Designing a minibinder against a bacterial DUF736 domain-containing protein

Target, a bacterial DUF736 domain-containing protein: MMVIGTFRPTNQGGWEGSIETLSIDRKVRLVPNDNRRSDRAPHFIVLRGWSRVGEAWRARTREEAPREFLRVELDDPAWPAPLKVALFPDADGAKAEMVWRRPPREPRSSKLQTETAAIGAEDGEA

Starting binder: SPEAEYMRLLKEVKKQVPPKDFQMMLWATEFAAEDKGPNYTEKELKEEAESFAKDFGVKDPELEMKFLRALIKYLNQ

Every structure and outcome here is a computed prediction, not a laboratory measurement.

1. Binder F52, in helix 3, rests against target R101. What is the best estimate: does F52L strengthen, weaken or preserve binding? It strengthens it greatly, by this prediction. Leucine still meets R101, while binder Q23, L26 and E48 pick up target T61, E63 and P104, respectively, and binder K14 loses its salt bridge to target E63. The smaller side chain may let the whole binder settle more closely. This variant becomes the parent, the best design so far, on which the next trial builds.

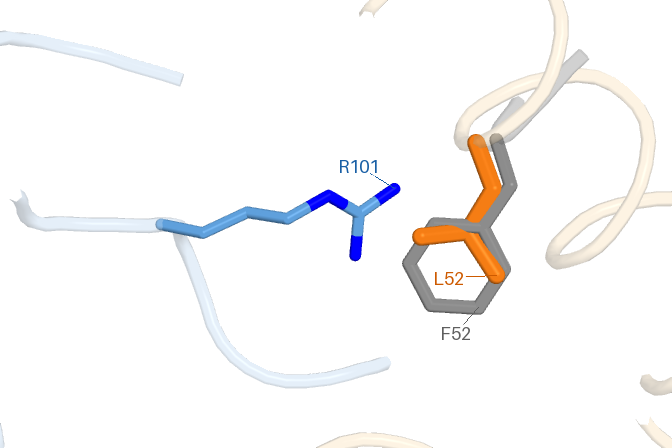
F52L beside target R101, with the old side chain in gray, the new one in orange and the target in blue. Each close-up shows one of several predicted models, with close polar atoms joined by dashes; the text counts only contacts that most of the models share.

2. Binder M7, in helix 1, lies against target loop residues E63 and E64, and binder L52 touches target R101. Is binding enhanced by M7Q+L52F? No, it is predicted to be sharply diminished, and the parent stays. No reliable bound arrangement emerges, so there are no new contacts to read. Undoing the previous substitution is a likely cause, although this trial cannot separate that from M7Q.

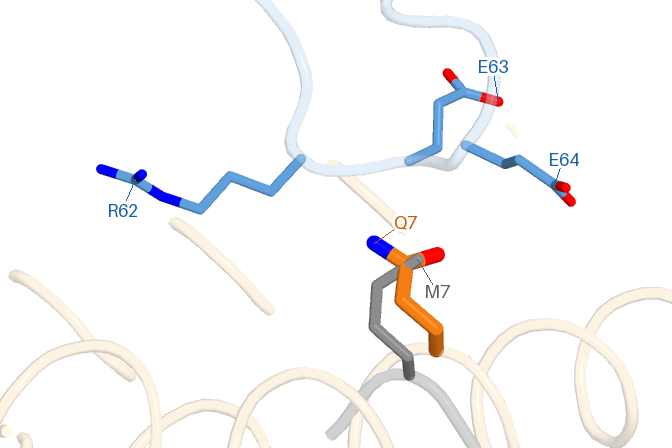
M7Q with target R62, E63 and E64.

3. Binder E34, in helix 2, forms a salt bridge with R71 on a target strand. Would E34W strengthen the binder's grip? No, the modelled grip is far weaker, and the substitution is dropped. The variant cannot be placed on the target with confidence. Tryptophan removes a negative charge and adds a bulky ring beside a basic residue, and either could be responsible.

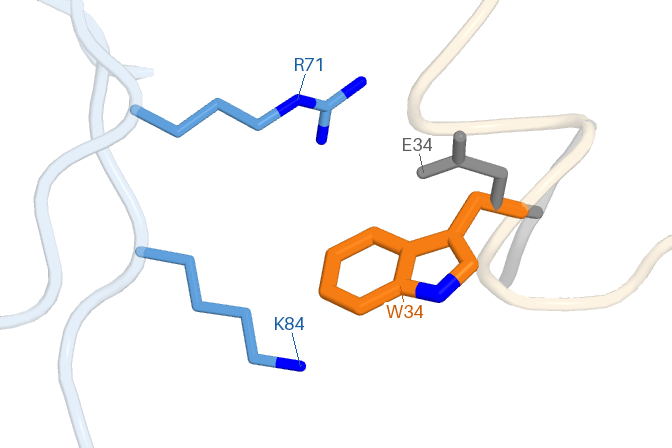
E34W laid onto the earlier design's pose, with target R71 and K84.

4. Binder A28, in helix 2, only grazes target R101. Is this binder improved by A28Q? It appears not; predicted binding worsens greatly, so the parent is kept. The binder's position becomes uncertain. One possibility is that glutamine brings a polar amide into a spot where it finds no suitable hydrogen-bond partners.

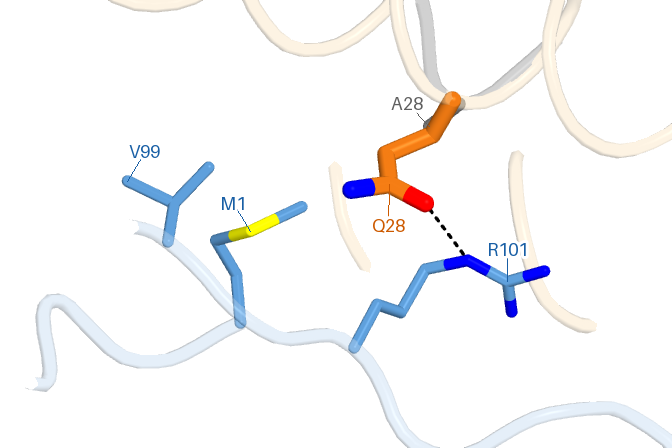
A28Q with target M1, V99 and R101.

5. Binder W27, in helix 2, spreads across target strand residues F69, V85, A86, F88, V99 and W100, while its neighbour A28 hardly reaches target R101. True or false: W27V+A28F strengthens binding? True, predicted binding improves, and both substitutions enter the parent. The binder shifts: V27 keeps target F69 and F88, F28 covers target A86, V99, W100 and R101, and binder F31 gains target R71, V85 and A86 while leaving P103. Moving the aromatic ring one position along the helix may fit this largely nonpolar surface better, but neither substitution can be credited alone.

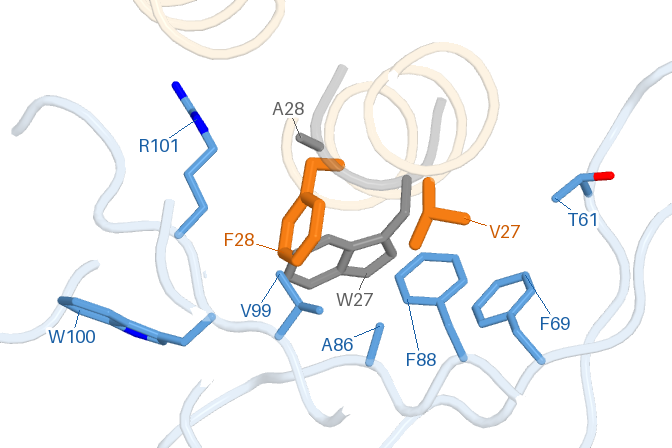
W27V+A28F with target T61, F69, A86, F88, V99, W100 and R101.

6. Binder M24, in helix 2, touches target M1, F88 and V99, and binder V27 touches target F69 and F88. What happens to binding with M24L+V27F? It is predicted to get much weaker, and neither substitution is kept. L24 retains only target F88, while F27 extends to target T61 and R67. Binder F28 loses target W100, and binder M7 and K11 lose target E64. A second ring beside F28 may displace the binder, or leucine may lack methionine's reach.

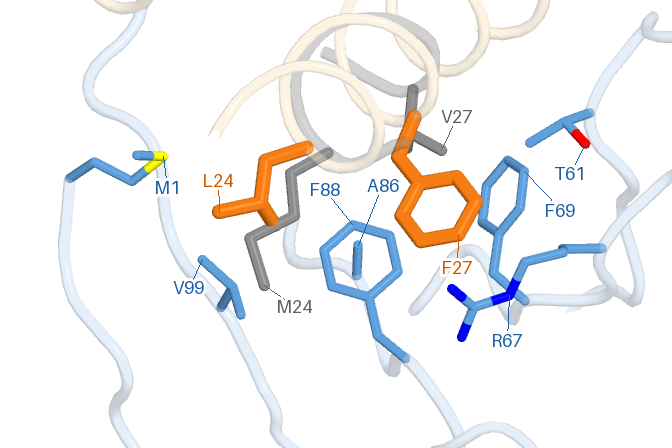
M24L+V27F with target M1, T61, R67, F69, F88 and V99.

7. Binder E30, in helix 2, makes a salt bridge with target loop residue R62, which binder L75 also touches from helix 4. Is E30K+L75V expected to strengthen, weaken or preserve binding? It weakens it greatly, by this prediction, so the parent stands. V75 still touches R62, but K30 puts a positive charge near that arginine while contacting target F69. Binder M7 and K11 again lose target E64. Charge repulsion is the likeliest explanation, though L75V may contribute.

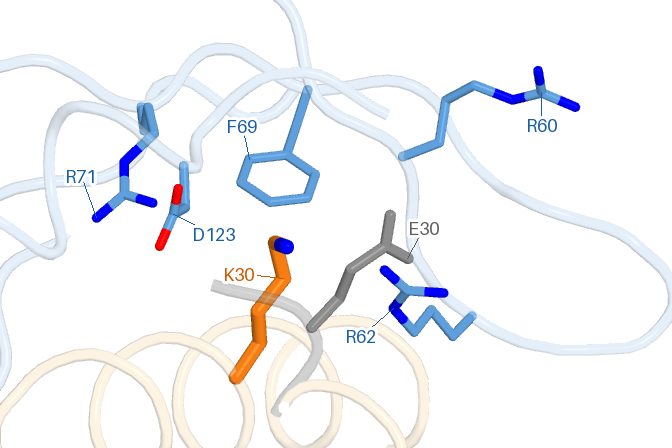
E30K with target R60, R62, F69, R71 and D123.

8. The ring of binder F28 sits against target A86, V99, W100 and R101. Is binding enhanced by F28D? No, computed binding is severely diminished, and phenylalanine stays. No dependable complex is predicted. Aspartate could in principle pair with the arginine, but losing the ring and burying a charge probably cost much more. Together with A28Q, this suggests that the site disfavors polar side chains.

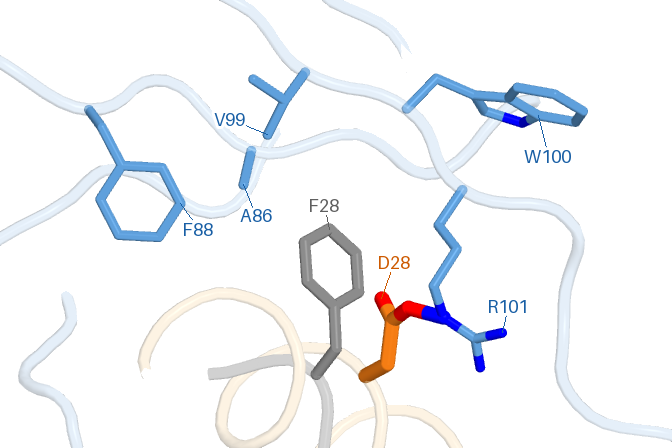
F28D with target A86, F88, V99, W100 and R101.

9. Binder M24 contacts target M1, F88 and V99, while binder K36, further along helix 2, sits near the like charge of target R105. Would M24K+K36L strengthen the grip? Yes, predicted binding is stronger, and this variant becomes the parent. K24 gives up target M1, keeps F88 and V99, and adds a salt bridge to target E97. L36 has no lasting contact with the target. Binder Q23 also gains a hydrogen bond to the backbone of target E68. The new charge pair, the relief of repulsion or both may explain the gain.

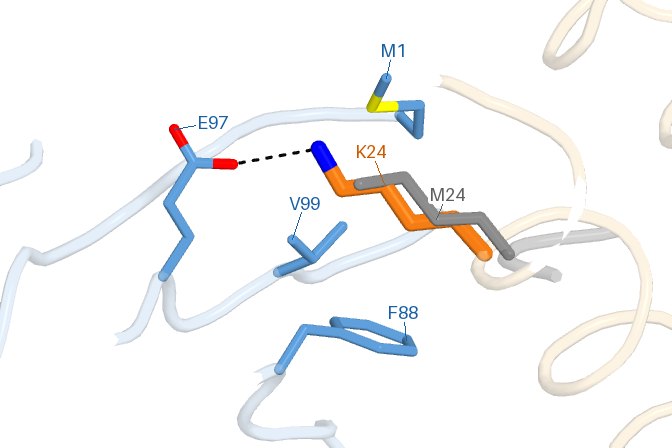
M24K with target M1, F88, E97 and V99.

10. Binder K24 pairs with target E97 and lies along F88 and V99, while binder F56, in helix 3, touches target M1 and R101. Is the binder improved by K24Y+F56L? It appears not; predicted binding hardly changes, and the parent is retained. Y24 hydrogen-bonds to target E97 and covers M1, F88 and V99, while L56 keeps only target M1. Tyrosine seems able to stand in for lysine, and the ring at position 56 may be dispensable, unless opposing effects cancel.

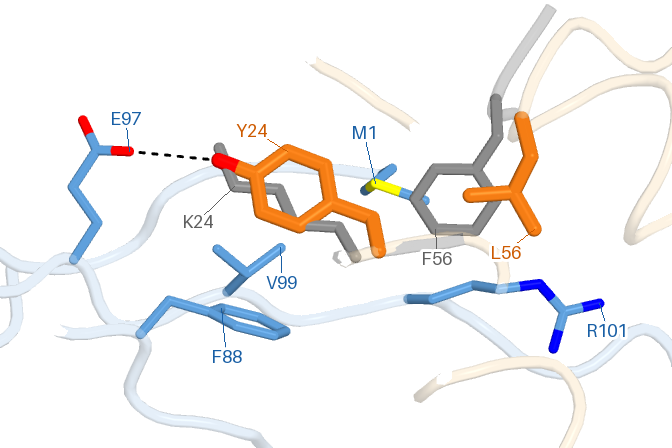
K24Y+F56L with target M1, F88, E97, V99 and R101.

11. Binder K24 offers its charged tip to target E97 and its hydrocarbon stem to target F88 and V99. True or false: K24Y alone strengthens binding? False; computed binding is essentially unchanged, so lysine stays. Tyrosine again hydrogen-bonds to target E97 and adds M1, but binder Q23 loses its bond to target E68 and binder F28 loses target A86. Both side chains combine a nonpolar body with a polar end, which may be why they serve equally well.

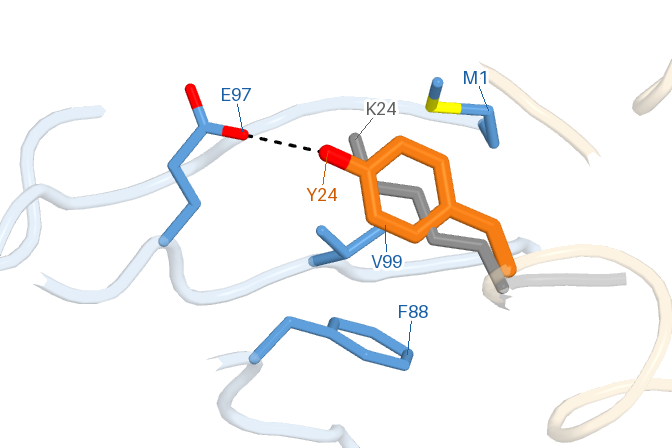
K24Y with target M1, F88, E97 and V99.

12. Binder K11, in helix 1, forms a salt bridge with target loop residue E64. What happens to binding with K11H? Very little, according to the prediction, and the parent is unchanged. Histidine hydrogen-bonds to the same glutamate, and a salt bridge appears between binder E47 and target R105. A polar partner may be enough for E64, or the distant new pair may compensate.

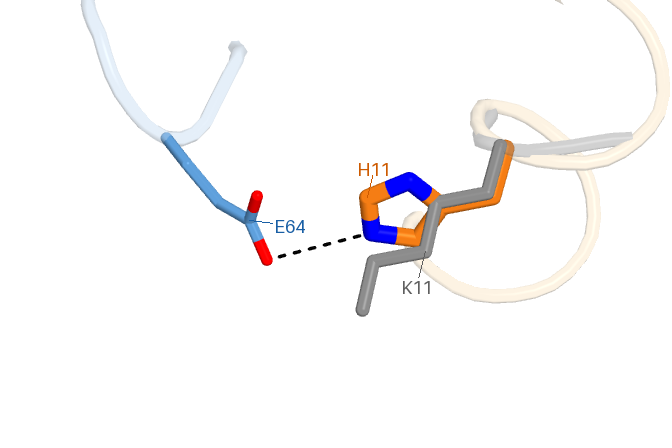
K11H with target E64.

13. Binder Q23, in helix 2, touches target R67 and F88 and hydrogen-bonds to the backbone of target E68; binder K24 meets target F88, E97 and V99. Does Q23M+K24Y strengthen, weaken or preserve binding? It preserves it, by this computed estimate, and the pair is not carried forward. M23 trades the hydrogen bond for contact with target T61 and F69, and Y24 behaves as before. The broader packing may roughly balance the lost polar interactions.

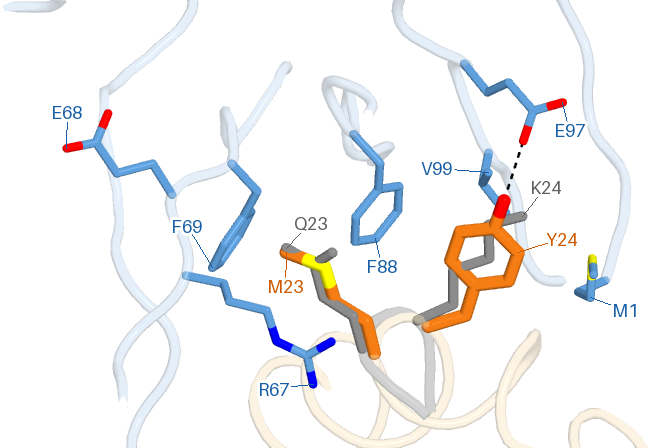
Q23M+K24Y with target M1, R67, E68, F69, F88, E97 and V99.

14. Binder E48, in helix 3, forms a salt bridge with target R101 and touches P104, while binder L71, in helix 4, just brushes target R62. Is binding enhanced by E48A+L71M? No, it is predicted to be essentially unaltered, so the parent remains. A48 keeps target P104 without the salt bridge, and M71 makes no consistent target contact. Binder A32, D35 and L36 now also reach that proline, which may offset the lost charge pair.

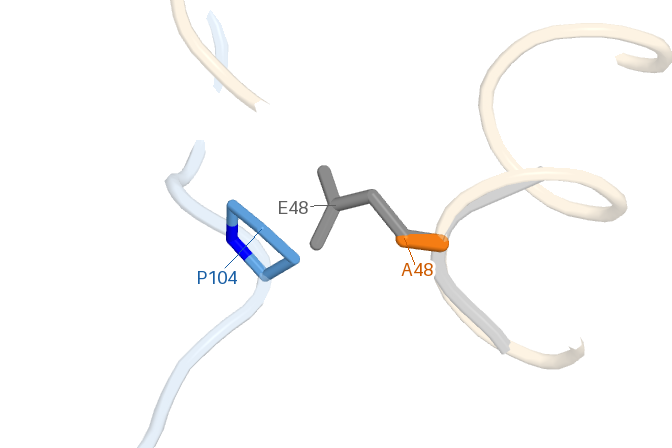
E48A with target P104, the old binder laid onto the new pose.

15. Binder Q23 lies against target R67 and F88, its amide bonded to the backbone of target E68. Would Q23L tighten the grip? No, modelled binding stays roughly where it was, and glutamine is kept. Leucine holds both packing contacts but cannot make the hydrogen bond, and binder Y74 gains contact with target R62. Packing therefore seems sufficient at position 23.

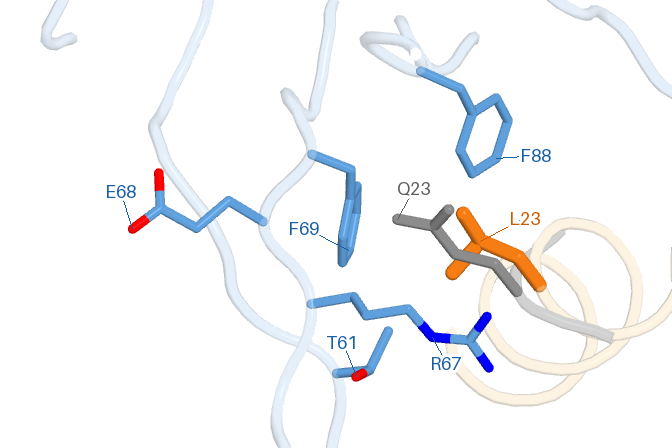
Q23L with target T61, R67, E68, F69 and F88.

16. Binder Q23 contacts target R67, E68 and F88, and binder F31, in helix 2, rests on target strand residues R71, K84 and A86. Is the binder improved by Q23M+F31M? It appears not; predicted binding is about the same, and the parent stays. M23 again reaches target T61, R67, F69 and F88. M31 keeps only target K84, which loses its salt bridge to binder E34. Position 31 may not need a ring, though extra packing at 23 could mask a loss.

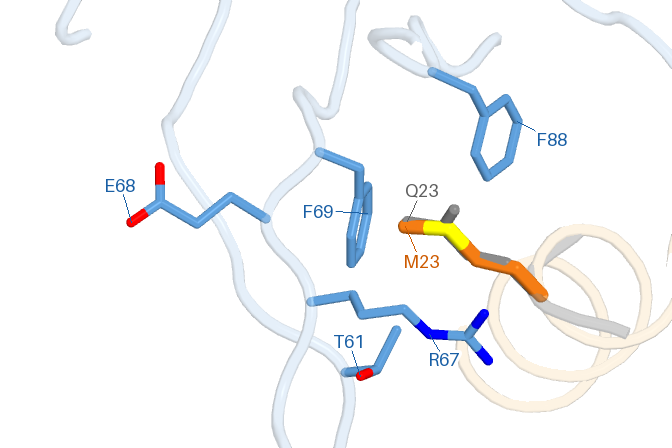
Q23M with target T61, R67, E68, F69 and F88.

17. In the current parent, binder M7 leans on target E63. True or false: M7Q alone strengthens binding? False; predicted binding is essentially unchanged, and methionine stays. Glutamine only skims target R62. Elsewhere, binder E47 pairs with target R105, while binder K43 brings a like charge near it. Position 7 seems to contribute little, which points to L52F as the problem in trial 2, although that parent was different.

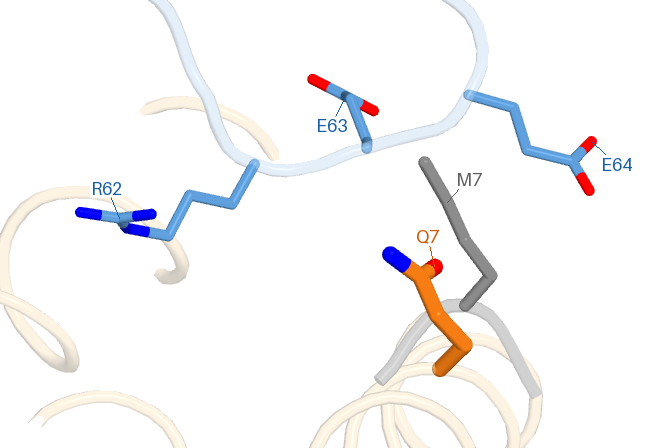
M7Q with target R62, E63 and E64.

18. Binder E48 and D55, both in helix 3, each form a salt bridge with target R101, and E48 also touches target P104. What happens to binding with E48V+D55N? It is predicted to get weaker, and the pair is set aside. V48 contacts target P104 and R105, while N55 stays against target R101 and hydrogen-bonds to the backbone of target M1. Both salt bridges are gone. Since losing the one from E48 is tolerated in trial 14, R101 may need at least one acidic partner, but neither substitution is tested alone.

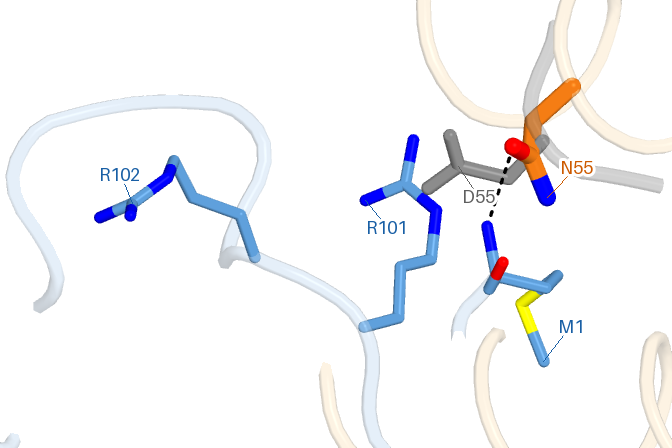
D55N with target M1, R101 and R102.

The best design overall is the variant from trial 9, carrying M24K+W27V+A28F+K36L+F52L. It is predicted to bind far better than the start, with a confidently modelled interface.

Final binder: SPEAEYMRLLKEVKKQVPPKDFQKMLVFTEFAAEDLGPNYTEKELKEEAESLAKDFGVKDPELEMKFLRALIKYLNQ

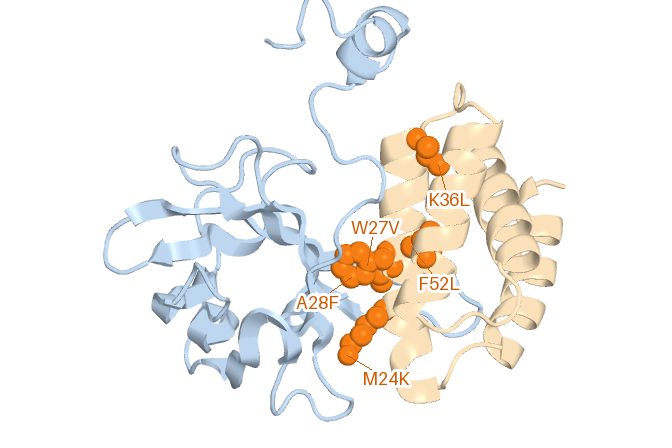
The whole final complex, with the target in pale blue, the binder in pale orange and the side chains that differ from the start as orange spheres.

What does this target want from a binder? The predictions favor a nonpolar face on helix 2, laid across target F69, A86, F88, V99 and W100. The best combination tried is a small valine at binder position 27 beside phenylalanine at 28, supported from helix 3 by leucine rather than phenylalanine at 52. Position 24 suits lysine or tyrosine, which pack against the strands and offer a polar tip to target E97.

Around this patch, the predictions favor acidic binder residues facing the target's basic ones: E30 for target R62, E34 for target R71 and K84, and an acid such as D55 for target R101. A neutral residue at binder position 36 may also help near target R105. Binder positions 7, 11, 23, 31 and 56 appear more forgiving.

The changes to avoid, on these predictions, are a polar or charged side chain at binder position 28 and tryptophan at 34. Paired substitutions also warn, less directly, against a second ring at 27 together with leucine at 24, a positive charge at 30, and removing both acidic partners of target R101.